# A nanobody against an AraC family regulator

The target is an AraC family transcriptional regulator from Capnocytophaga, possibly a single domain of it: MPNADLDLILRKEVEKIFGKSVKDKPDSELLSDRISEEIREQISSQTIRRFWKLIQNGSNISPQTKDIFCRYIGFNDFKAFAENVQNNRVNTYDFSFLGNWQTISKYDKPL

The starting nanobody, numbered sequentially rather than by an antibody scheme: QVQLQESGGGLVQAGGSLRLSCTYSGQTRTIRVMGWFRQAPGKERETVATIRFVLDITQYADAVKGRFTISRDNAKDTVYLEMNSLKPEDTAVYYCASRSNITDPNAEANWGQGTQVTVSS

In silico complex, binder last:
């Protein structure tokens, strides 16, 4: 799948998690706040507007910024997201979530 | 925070079917992954199936592949486990769990209280 398609898919998946399309500055500000609240990482409203092509200076965003969007939607980084999109596997790599489901310690059982 | 409520457990004959439900509420927008887990007496808790909310990517334990299906209904805030061709070894307490902050390996999952599934021969 071409790289341009991956950015489009990432935007759409972020919007699904966010709960609305990102169409203007207020949307971008709300998404910026939501990302900070949920994963404690920062992406500015202006960077969001650039990635969504809402301003003329729609230059490339940094790989670290793409990684933050991917963490917001539940992948460790853009590489993990891209692999899952391109492979479209039902039984694909689950990047260690299974080992981290213990809530107290590995010796305690849930009630 | 996220609250989980399981239902649908019970007694079923071997070869039978059962569908578990897990309804989630609270801060549900933060959920990224949910899963079904089970624990039989004297055994460690094990993963049965997981679903990632983005792309609806599913993963299954080898012991249940082809027999169990995890699915999600966004409109009802519910994740299901359809269990077919049940075997006595599937007998366990089944737990639903969710994770929201997947980038912190020490972040705690949210757990339901569990529902008993008993498969008789």
């Amino acid at each position: 799948m071409p790289n341009a398609d991956l950015d489009l898919i990432l935007r759409k998946e972020v919007e699904k998690i966010f709960g609305k399309s990102v169409k203007d500055k207020p949307d971008s500000e709300l998404l910026s706040d939501r990302i900070s609240e949920e994963i404690r990482e920062q992406i500015s409203s202006q960077t969001i507007r650039r990635f969504w092509k809402l301003i003329q200076n729609g230059s490339n965003i940094s790989p670290q910024t793409k990684d933050i969007f991917c963490r917001y939607i539940g992948f460790n980084d853009f590489k993990a997201f891209a692999e899952n999109v391109q492979n479209n596997r039902v039984n694909t790599y689950d990047f260690s979530f299974l080992g981290n489901w213990q809530t107290i310690s590995k010796y305690d059982k849930p009630l | 925070q996220v609250q989980l409520q399981e239902s649908g457990g019970g007694l079923v004959q071997a070869g039978g079917s059962l569908r578990l439900s897990c309804t989630y509420s609270g801060q549900t927008r933060t959920i990224r992954v949910m899963g079904w887990f089970r624990q039989a007496p004297g055994k460690e808790r094990e993963t049965v199936a997981t679903i990632r909310f983005v792309l609806d990517i599913t993963q299954y334990a080898d012991a249940v592949k082809g027999r169990f299906t995890i699915s999600r209904d966004n409109a009802k805030d519910t994740v299901y486990l359809e269990m077919n061709s049940l075997k006595p070894e599937d007998t366990a307490v089944y737990y639903c769990a969710s994770r929201s902050n997947i980038t912190d390996p020490n972040a705690e999952a949210n757990w339901g209280q569990g529902t008993q599934v008993t498969v008789s021969s």

The nanobody's CDR1 and CDR2 meet target helices bearing E13, I17, E38 and N84, beside the loop G74–N76, while CDR3 and the framework surround target W101. All structures and binding changes here are computed, and none is confirmed by measurement. Each variant is built on and compared with the incumbent, the best design so far.

## CDR1 and CDR2

The first variant is G35->V/Q59->M. Binder G35 grazes target W101, and Q59 rests on target D94. Predicted affinity is essentially unchanged, so the starting design stays. V35 reaches target L98 and W101, and M59 meets T92, F95 and F97, but the pose shifts and binder L55 loses target V85, perhaps offsetting the gains.

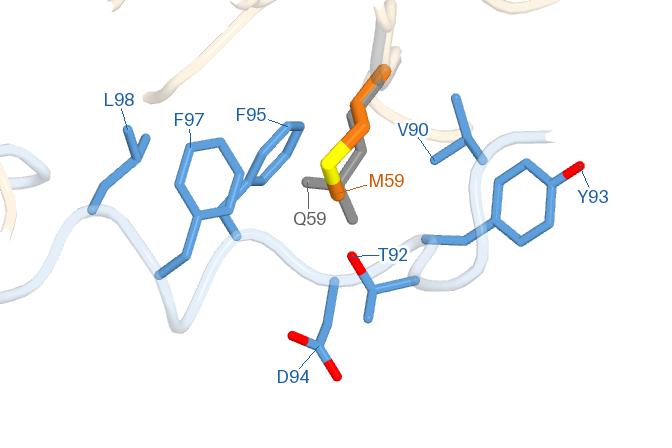
Q59->M near target D94, F95 and F97, with the old side chain gray, the new one orange and target residues blue. In every panel, a dashed line is a polar contact in that particular model; some don't hold up in repeat predictions, and the text doesn't count them.

G35->R/L55->H changes the same glycine and a leucine lying against target E13, N84 and V85. The pair is expected to reduce affinity sharply. No reliable pose emerges, so crowding by arginine and loss of the leucine's nonpolar surface are only possible explanations.

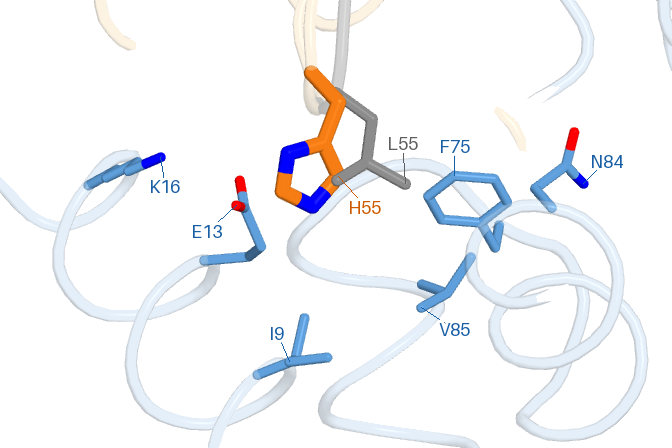
L55->H, laid onto the earlier pose, near target E13, N84 and V85.

## Around target N76 and N84

T103->E replaces a CDR3 threonine that only brushes target R71. It is computed to be strongly favorable and becomes the incumbent. In a shifted pose, E103 lies against target F75 and N76 and hydrogen-bonds to N84, while binder R52 trades the target's G74 backbone for N84. The carboxylate probably suits this amide-rich patch, though the repositioning may matter as much.

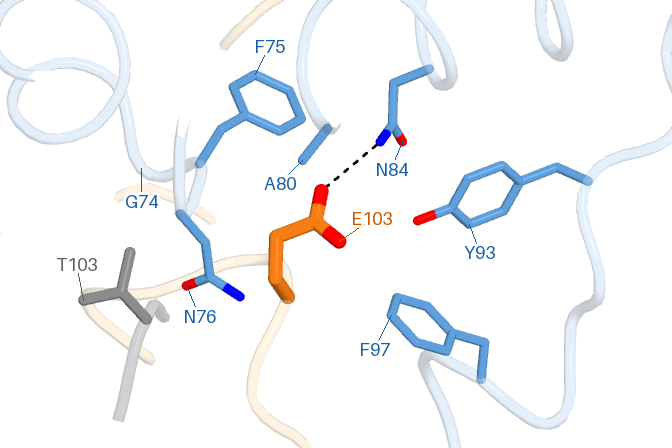
T103->E near target F75, N76 and N84, with the old binder laid onto the new pose.

In R52->L/L55->G, the arginine bonds to target N84, while the leucine contacts target E13, F75, F81, N84 and V85 and makes backbone hydrogen bonds to E13 and N88. A large loss of affinity is predicted, and the variant has no dependable pose. Glycine may leave a cavity and loosen CDR2, but the mutations cannot be separated.

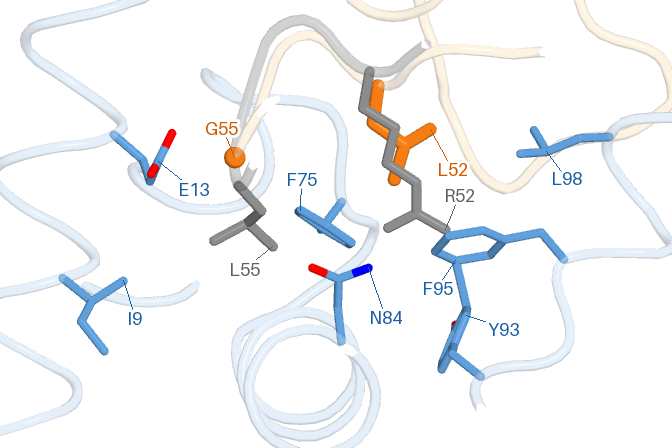
R52->L/L55->G near target E13, F75 and N84.

I57->S/R99->S shortens side chains resting on target N88 and W101, respectively. This is expected to enhance affinity, and both serines carry forward. Each keeps only slight contact, but binder P105 now meets target W101 and N106 bonds to the target's N100 backbone. Less bulk may let CDR3 settle closer.

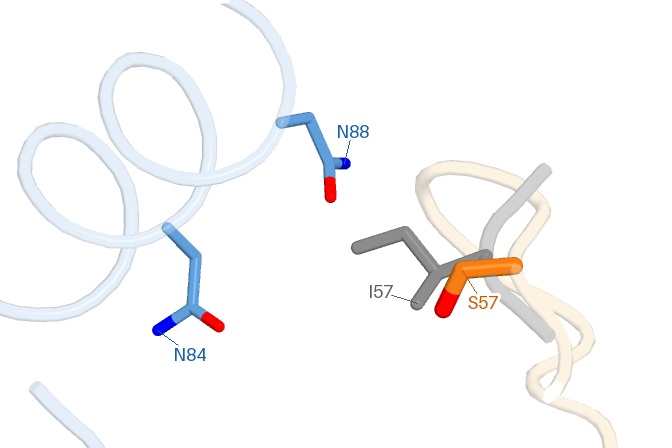
I57->S near target N84 and N88.

Next comes A97->F/E103->H. The alanine touches target W101, and the glutamate lies on target F75 and hydrogen-bonds to N76. The combination is computed to be unfavorable. Binder F97 still meets the tryptophan, but H103 contacts target F75, N76 and A80 without hydrogen bonds, and the shifted pose parts binder V33 from target W101. Either ring could be responsible.

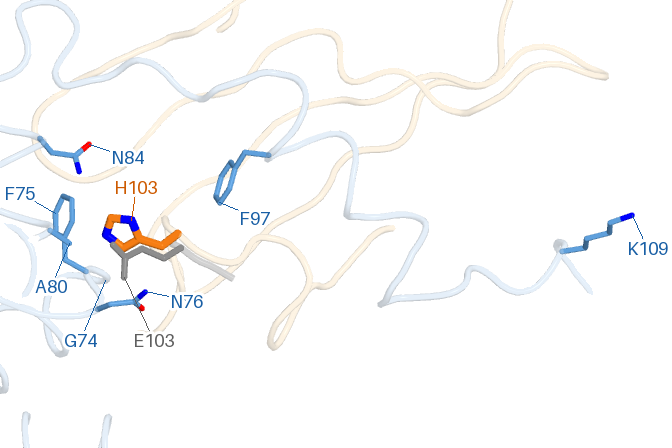
E103->H near target F75, N76 and A80.

## CDR contacts across the site

R32->L/N106->S alters two polar contacts. Binder R32 forms a salt bridge with target E38, bonds to the Y72 backbone and lies along I17, I73 and G74. Binder N106 touches target W101 and bonds to the N100 and Q102 backbones. Predicted affinity falls steeply, and no credible pose is found. Losing either set of bonds could explain this.

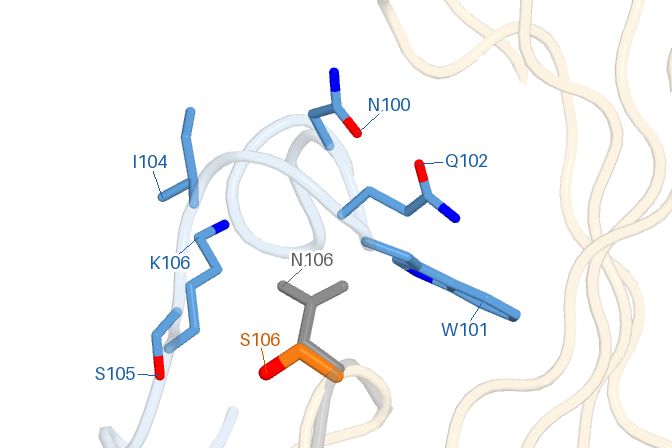
N106->S, laid onto the earlier pose, near target N100, W101 and Q102.

R52->M/E103->T removes an arginine bonded to target N84 and N88 and restores threonine in place of the glutamate bonded to target N76. The pair is expected to enhance affinity and becomes the incumbent. M52 only skims target N84 and L98. T103 keeps a bond to the target's N76 backbone, binder N101 bonds to N76, and binder T47 gains target F95. The glutamate's earlier benefit may have depended on its neighbors, including R52.

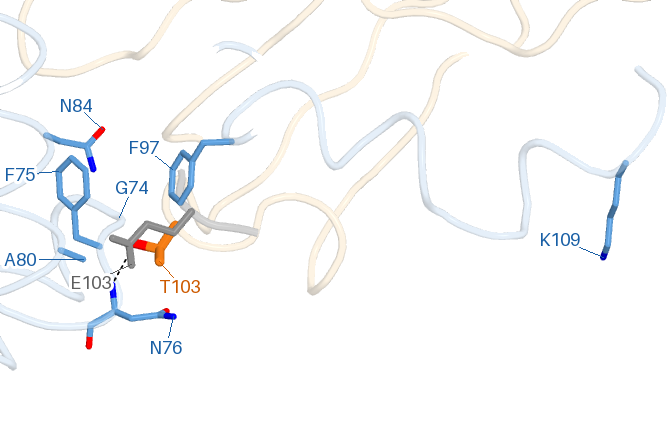
E103->T near target F75, N76 and N84.

M52->Q/T103->N puts amides in place of that lightly engaged methionine and the threonine bonded to target N76. The change is computed to be about neutral and is not kept. Q52 bonds to target N84, while N103 preserves the backbone bond and touches target F75. The added hydrogen bond may merely repay the cost of shedding water.

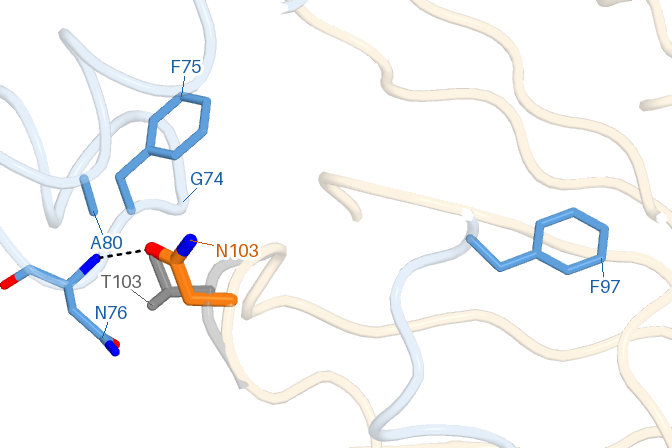
T103->N near target F75 and N76.

M52->L/T103->F gives the same positions, near target N84 and N76, nonpolar side chains. This is expected to reduce affinity greatly. L52 meets target L98 and F103 rests on N76, but binder positions 101 and 103 both lose their hydrogen bonds to that asparagine. The patch seems to prefer polar partners, although leucine may share the blame.

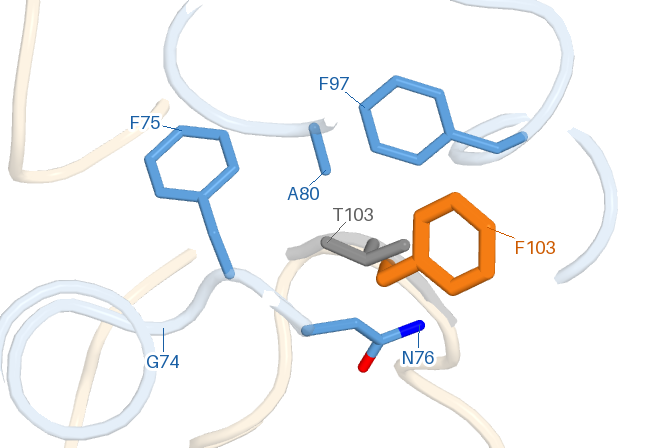
T103->F near target F75 and N76.

## The G74 loop and the W101 patch

In F53->P/I102->V, the phenylalanine grazes target K16 and I17, while the isoleucine covers target G74 and F75 and bonds backbone to backbone with G74. The result is computed to be strongly unfavorable. V102 keeps those contacts, and the P53 backbone bonds to target K16, but binder L55 loses its bond to target N88. The contacts hardly explain so large a drop, though proline may strain CDR2.

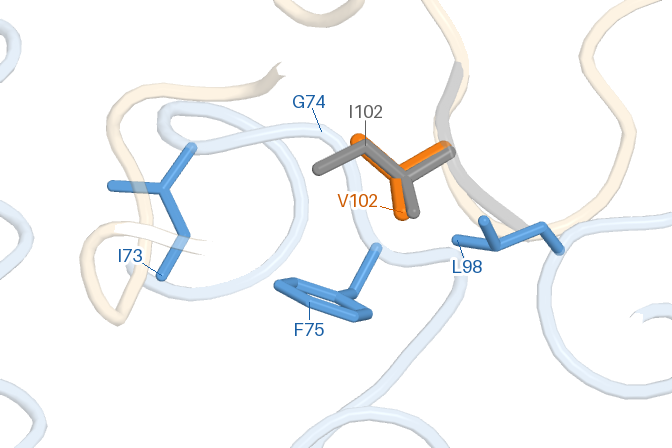
I102->V near target G74 and F75.

S99->Y enlarges a serine that now sits against target W101. On its own, it is expected to reduce affinity substantially. Y99 meets target L98 instead, the pose shifts, and binder V33 loses the tryptophan. Since the long, flexible arginine fitted here earlier, the rigid ring is the likely difficulty.

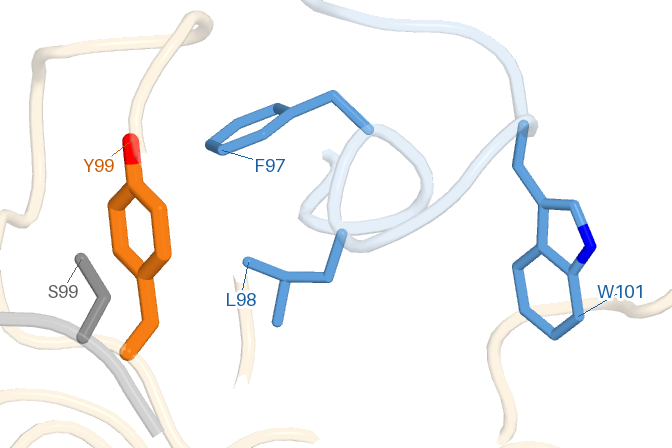
S99->Y near target F97, L98 and W101.

I102->L/P105->D changes the isoleucine on target G74 and F75 and the proline on target W101. Affinity is predicted to fall. In a shifted pose, L102 retains G74 but loses F75, and D105 touches target N100 instead of W101. Both give up nonpolar contact with an aromatic ring, a plausible cost.

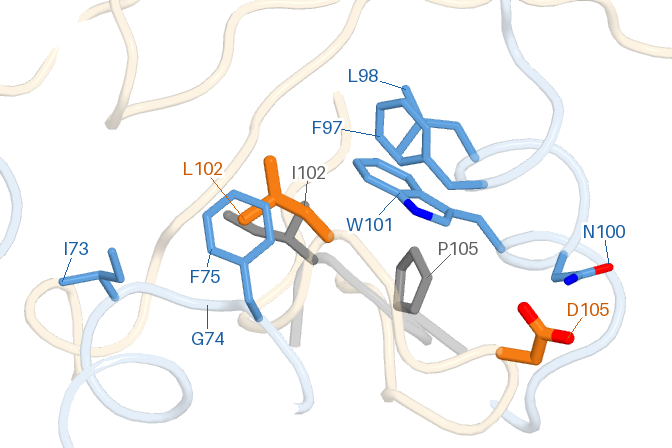
I102->L/P105->D near target G74, F75, N100 and W101.

## Facing target E38

R32->L, now alone, replaces the arginine that pairs with target E38 and bonds to the Y72 backbone. It is computed to be highly unfavorable, leaving no trustworthy pose. Leucine can supply neither the charge nor the hydrogen bond, so this mutation could account for the earlier loss with N106->S.

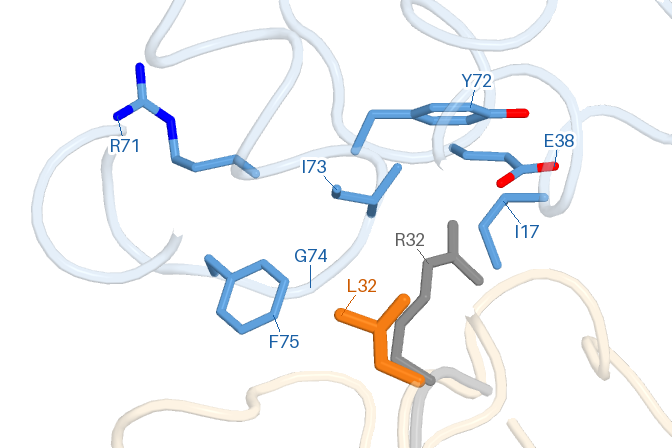
R32->L, laid onto the earlier pose, near target I17, E38 and Y72.

R32->Y/S57->E changes that arginine and a serine in light contact with target N88 and Y93. Again a large reduction in affinity is expected, with no reliable pose. Tyrosine can donate a hydrogen bond but cannot form the salt bridge, while the glutamate's share is unknown.

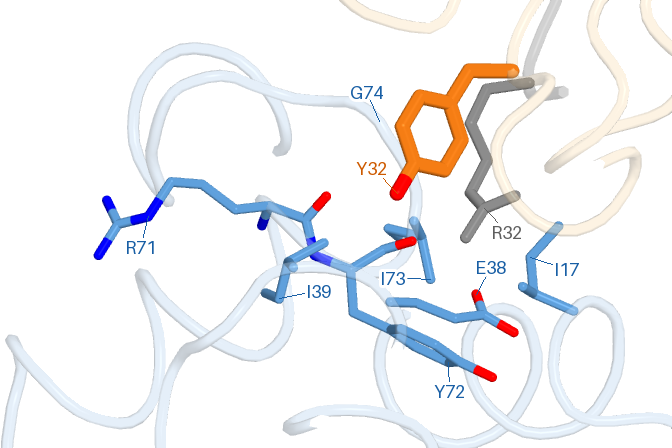
R32->Y, laid onto the earlier pose, near target I17, E38 and Y72.

## CDR3 and the flank of CDR2

I102->Y/P105->W places aromatics where isoleucine meets target G74 and F75 and proline meets target W101. The computed effect is strongly unfavorable. Y102 keeps its predecessor's contacts and adds a bond to the target's I73 backbone, but binder W105 finds no stable partner. The pose shifts and binder V33 leaves target W101, suggesting that the added bulk disturbs the fit.

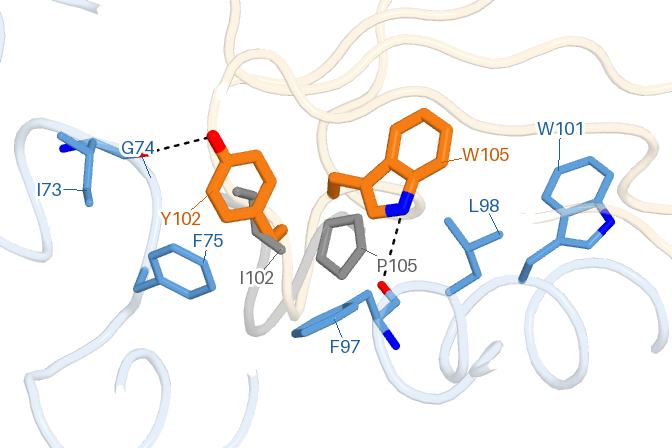
I102->Y/P105->W near target I73, G74, F75 and W101.

T58->L changes a CDR2 residue with no lasting target contact. It is expected to leave affinity about the same, and the incumbent stays. L58 also misses the target, which probably explains the indifference, although binder Q59 loses target L98.

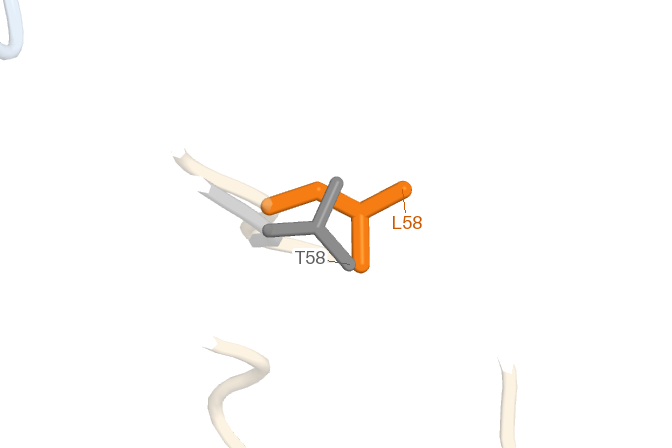
T58->L, with no target residue close enough to be drawn.

## What the target wants

The best design carries R52->M/I57->S/R99->S, with position 103 back at threonine, and is expected to bind far more tightly than the start: QVQLQESGGGLVQAGGSLRLSCTYSGQTRTIRVMGWFRQAPGKERETVATIMFVLDSTQYADAVKGRFTISRDNAKDTVYLEMNSLKPEDTAVYYCASSSNITDPNAEANWGQGTQVTVSS

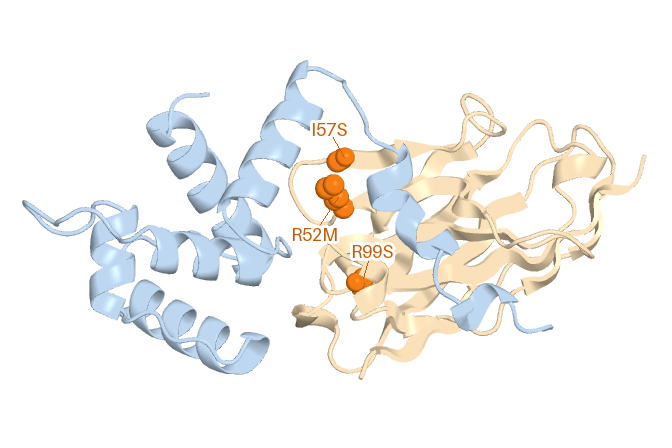
The final complex, with the target pale blue, the binder pale orange and side chains that differ from the start as orange spheres.

The predictions most clearly favor arginine at binder position 32, facing target E38 and the Y72 backbone. They also support keeping L55 against target E13, F75 and V85, and I102 on the G74 loop, although these were only changed in pairs. Binder position 103 appears to need a hydrogen-bonding partner for the target's N76 patch, such as threonine, asparagine or, in the earlier context, glutamate.

Around target W101, the predictions favor compact binder residues: V33, A97, S99 and P105, with N106 bonding to the nearby target backbone. Binder position 52 accommodates methionine or glutamine, and 57 accepts serine. Avoid removing the positive charge at 32 or placing a bulky ring at 99, and treat new aromatics elsewhere in CDR3 with caution, since every variant carrying one is predicted to bind more weakly.